# Reshaping a minibinder against a phosphopantetheine-binding protein

The target was a phosphopantetheine-binding protein from Actinomycetes, possibly a single domain of it. Its site was a largely helical hydrophobic patch, bordered by acidic residues and a serine-bearing loop.

Target sequence: MDSTWDSRFETTIRDNVKGLSPDTPLTPELDLTALGLSSLGMVQLLMALENAFGIQVADEQLDFKIFTSVSGLWRTLEQSRGSSDAGTQARP

Starting binder, 68 residues: SIKKRLLDAIEEEIYGEYKKEFFRVLREAIKAGASEEELERIEKEYEEEDRELRRAIKLLKSIIEELA

All structures and outcomes here were computed, not measured, and real binding may differ. Each design was made from the baseline, the best design up to that point.

## The hydrophobic patch and its acidic edge

The first design was R27E+L39R. Binder R27 had lain against target M47 and L62 and formed salt bridges with E50 and D59, while binder L39 touched target L40. Computed binding fell sharply, leaving no reliable pose. A glutamate facing two carboxylates probably turned attraction into repulsion, although L39R may have contributed.

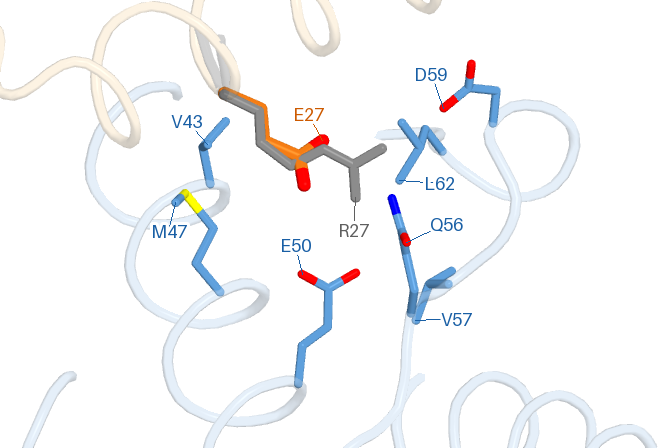
R27E laid onto the earlier pose, with the old side chain gray, the new one orange and target residues, including E50 and D59, blue. These views use one predicted model apiece and draw its polar contacts as dashes; the text follows the consensus of the predictions, so the two can differ.

K19I+R27Y replaced the same arginine along with K19, which had rested on target F64. The design ranked worse and could not be placed with confidence. Tyrosine offers a packing surface but no positive charge, so lost salt bridges were a plausible cause.

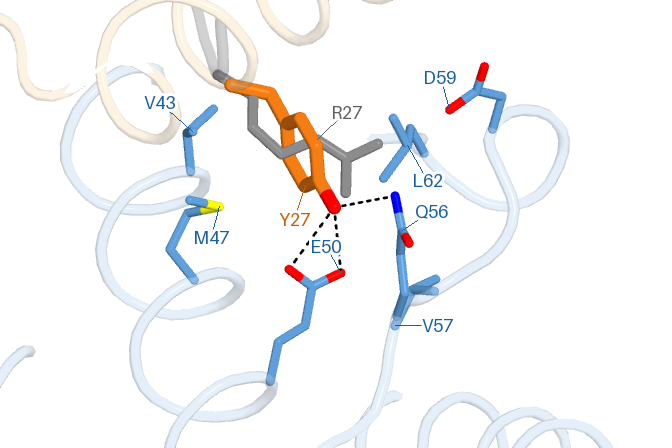
R27Y beside target M47, E50, D59 and L62.

In F23M+I30T, the binder gave up a ring that contacted target V43, L46, L62, F64 and F67, and an isoleucine that touched L40, V43 and M47. Predicted binding was about the same, and the baseline stayed. M23 met target M42, V43, F64 and F67, while T30 kept only M47. The patch apparently accepted a flexible hydrophobe in place of the ring.

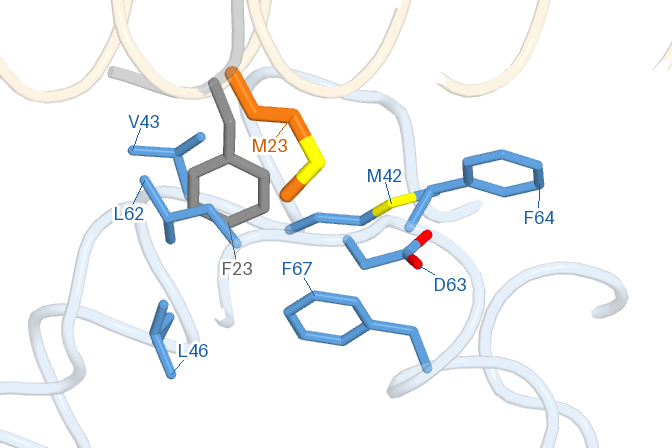
F23M among target M42, V43, F64 and F67.

R27W+E43L altered both binder helices, removing the salt-bridging arginine and a glutamate hydrogen-bonded to the backbone of target L40. The calculation strongly disfavored it. No dependable complex emerged, perhaps because neither replacement could reproduce those polar interactions.

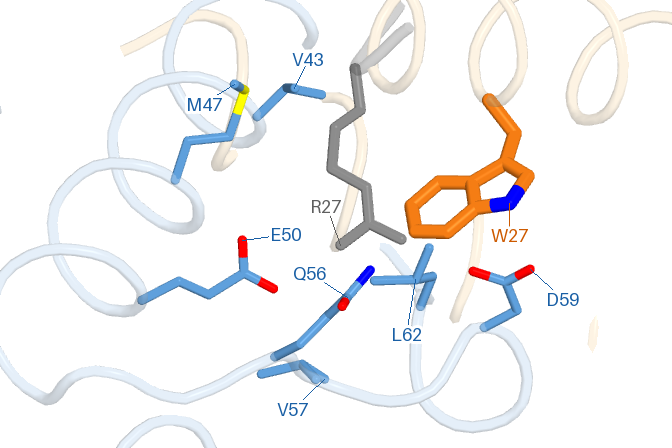
R27W superimposed on the earlier pose, near target M47, E50 and D59.

Next came L26R+R27F. Binder L26 had covered target S39, L40 and V43, next to the R27 contacts. This design was predicted to bind far more weakly, and its position was uncertain. Moving the arginine back one residue likely put charge on a nonpolar surface while abandoning the acidic edge.

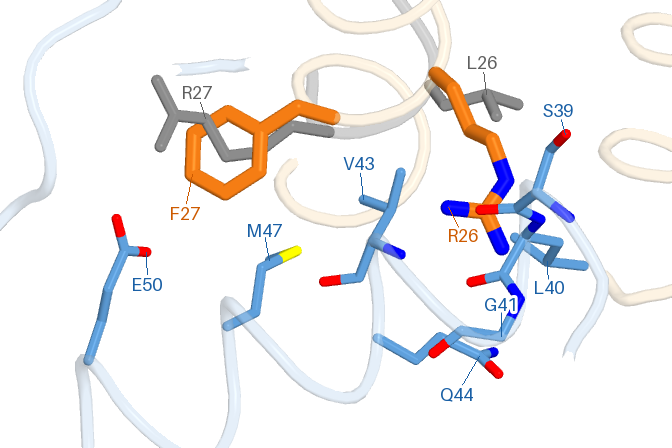
L26R+R27F laid onto the earlier pose, with target L40, V43, M47 and E50.

L26H+R27M exchanged the same packing leucine and bridging arginine for histidine and methionine. It ranked far worse, without a trustworthy pose. Methionine can mimic arginine's aliphatic stem but not its charged tip, and histidine may have been too polar for the leucine's place.

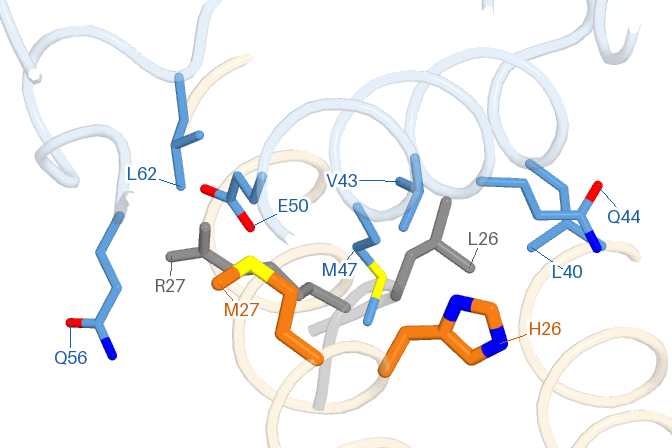
L26H+R27M near target L40, V43, M47 and E50.

F23W+K31E enlarged the central ring on the hydrophobic patch and reversed the charge of K31, which had grazed target M47 and Q56. Computed binding hardly moved, so the starting design remained the baseline. W23 kept the phenylalanine's partners and added target M42, and E31 leaned on target M47, but binder E12 lost its salt bridge to target K65. Gains and losses may have cancelled.

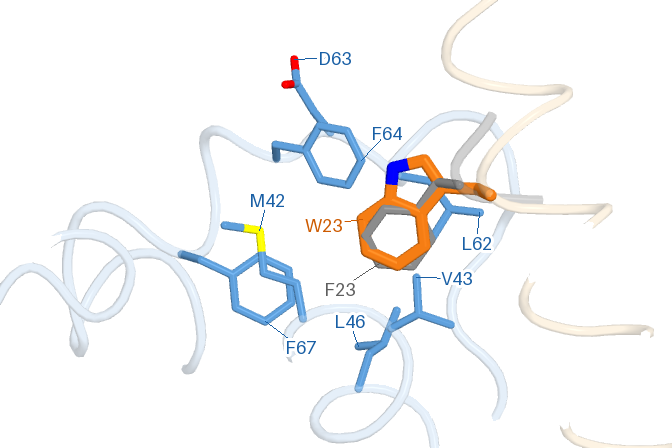
F23W among target M42, L46, L62, F64 and F67.

## Around target D63 and F64

G16R+K19S changed a glycine with no steady target contact and the lysine lying on target F64. The design was predicted to bind more tightly and became the baseline. S19 hydrogen-bonded to the backbone of target F64, and R16 just reached target D63. A short hydroxyl side chain plausibly suited that exposed backbone, but neither substitution was tested alone.

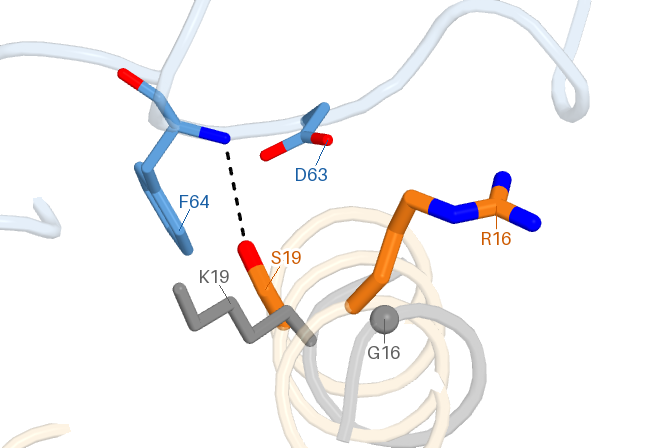
G16R+K19S beside target D63 and F64.

F23E+E45I put a carboxylate where the ring had met target V43, L62, F64 and their neighbors, and replaced binder E45, which had no stable partner on the target. Computed binding dropped steeply, and the pose was unresolved. The cost of burying a charge in the hydrophobic patch was the likeliest reason.

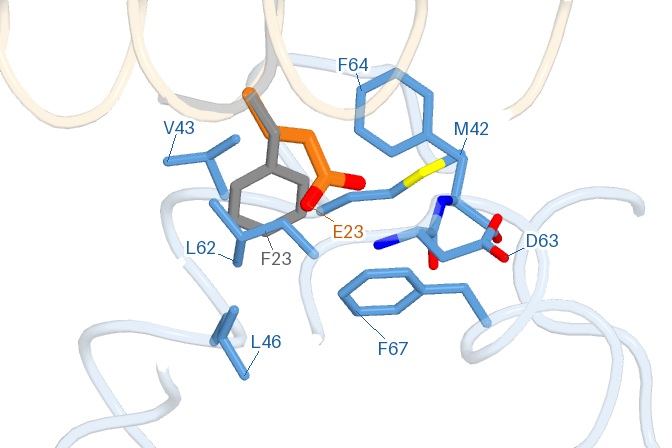
F23E with target V43, L46, L62, F64 and F67.

I2S+F23L exchanged that same ring for leucine and altered I2, which lay outside the interface. The calculation favored the pair, and both were carried forward. L23 contacted target V43, L62, D63 and F64, while S2 made no steady contact. Binder K20 and R27 gained packing against target E60 and V43, respectively, suggesting that the smaller hydrophobe let the helix settle differently.

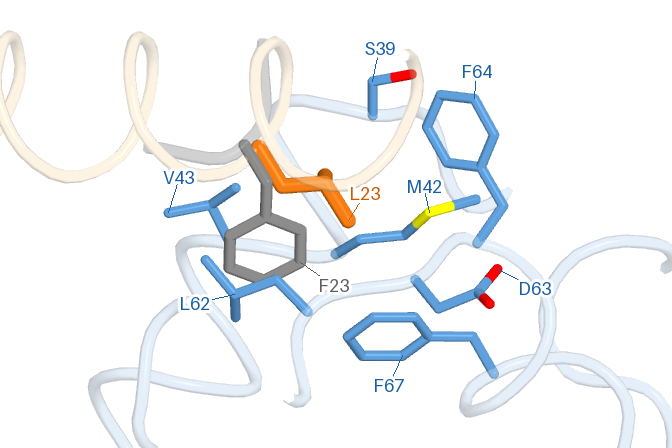
F23L against target V43, L62, D63 and F64.

## The serine loop and the acidic rim

R27G+E43F removed the side chain bridging target E50 and D59, along with the glutamate bonded to the backbone of target L40. The design ranked far below the baseline and had no convincing pose. Both polar anchors were presumably lost, and glycine may also have loosened the helix.

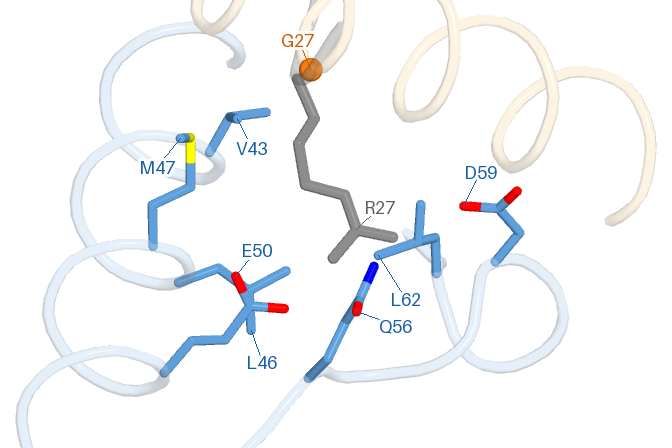
R27G overlaid on the earlier pose, near target M47, E50 and D59.

In K20R+L39R, the old lysine had lain along target D59, E60 and L62, and the leucine against target L40. The ranking was essentially unchanged, and the pair was not kept. R20 touched only target L62, while R39 still reached L40, probably through its aliphatic stem. That tolerance suggested R27E had been the larger problem in the first design.

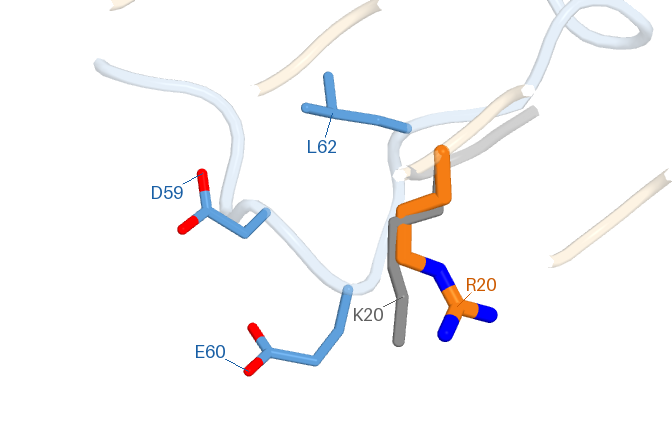
K20R beside target D59, E60 and L62.

K20R+F22E repeated the lysine substitution and replaced a ring that had touched target S39 and F64. Computed binding went up, making this the baseline. R20 retained the lysine's partners, and binder E22 and E43 both gained hydrogen bonds to target S39. Carboxylates seemed to suit that serine's hydroxyl, although a contribution from R20 could not be excluded.

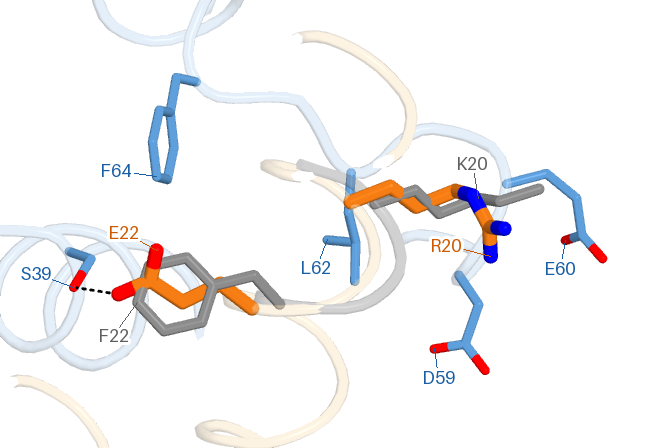
K20R+F22E with target S39, D59, E60, L62 and F64.

E22Y+R24H then replaced the glutamate bonded to target S39 and an arginine resting on target D59. The pair was predicted to weaken binding. Y22 still touched S39, but the serine lost its hydrogen bonds to binder positions 22 and 43, and H24 only brushed target D59 and L62. Either those lost bonds or less positive charge at the acidic rim could have been responsible.

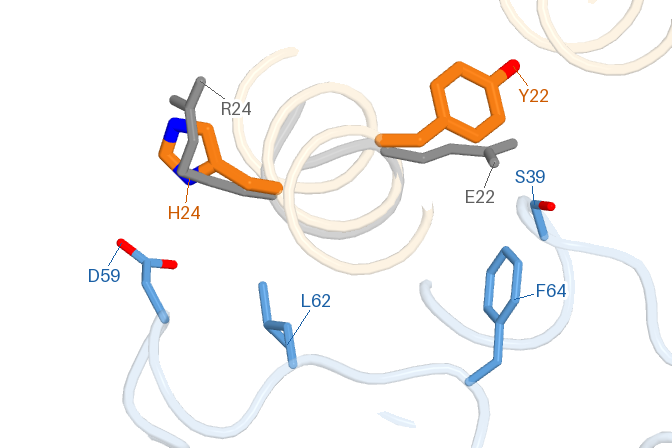
E22Y+R24H near target S39, D59, L62 and F64.

L23M+R27W changed the leucine seated among target M42, V43, L62 and F64, and the arginine that held E50, D59 and the V57 backbone. Predicted binding was much weaker, with no well-defined complex. Since methionine had been tolerated at position 23 earlier, losing the arginine was the more probable cause.

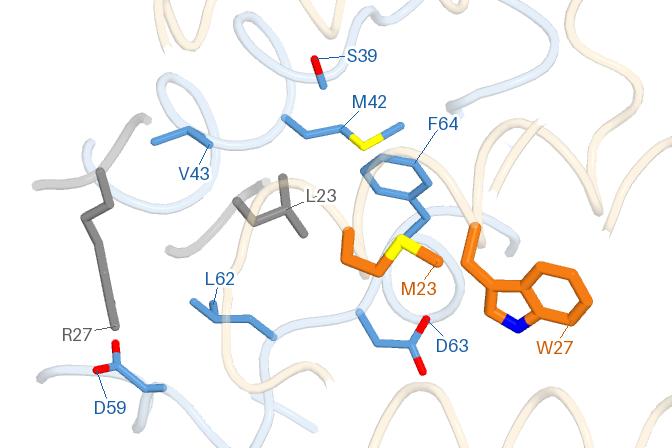
L23M+R27W laid onto the earlier pose, with target M42, V43, D59 and F64.

## The periphery

E40K+E65L replaced two glutamates on the binder's second helix, neither in steady contact with the target. The design ranked better and was kept. Binder K40 skimmed target L40, L65 made no lasting contact, and binder R16 gained a salt bridge to target D63. The local contacts explained little, though shedding negative charge may have helped against an acidic target.

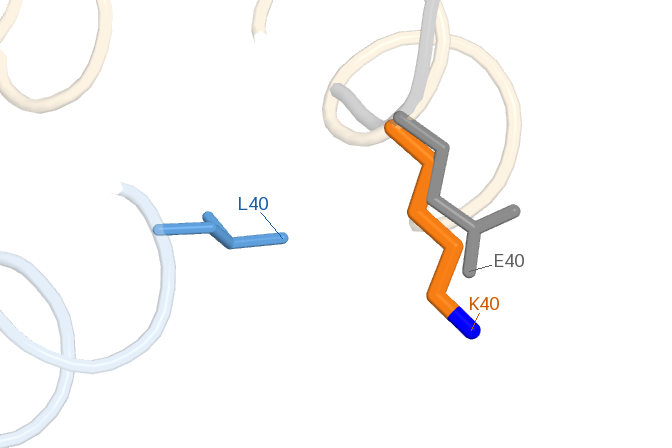
Binder substitution E40K beside target L40.

## The whole interface

That last design was the best overall and ranked far better than the start. It carried I2S+G16R+K19S+K20R+F22E+F23L+E40K+E65L.

Final sequence: SSKKRLLDAIEEEIYREYSREELRVLREAIKAGASEEELKRIEKEYEEEDRELRRAIKLLKSIILELA

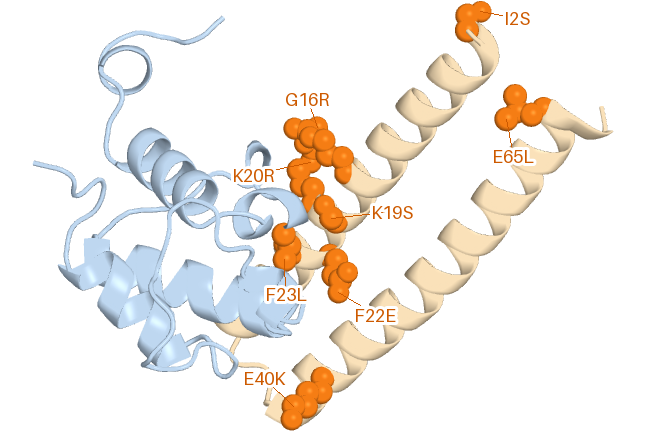
The final complex, with the target pale blue, the binder pale orange and side chains that differ from the start as orange spheres.

The predictions favored a hydrophobic center flanked by matched polar groups. Binder L23, L26, I30 and L39 covered the target patch formed by L40, M42, V43, M47, L62 and F64. Position 23 accepted several nonpolar side chains, with leucine in the best design.

Along the target's acidic rim, the calculation favored binder arginines: R27 bridging E50 and D59, R16 pairing with D63, and R20 and R24 lying near D59. It also favored a small hydrogen-bonding residue at binder position 19, facing the target F64 backbone, and glutamates at 22 and 43, facing the target's serine loop.

The changes to avoid, by these predictions, were charge at binder position 23, polar side chains at 26, hydrophobes at 43 and, above all, loss of R27. Because substitutions came in pairs, each of these assignments is an inference, but every design lacking that arginine ranked worse.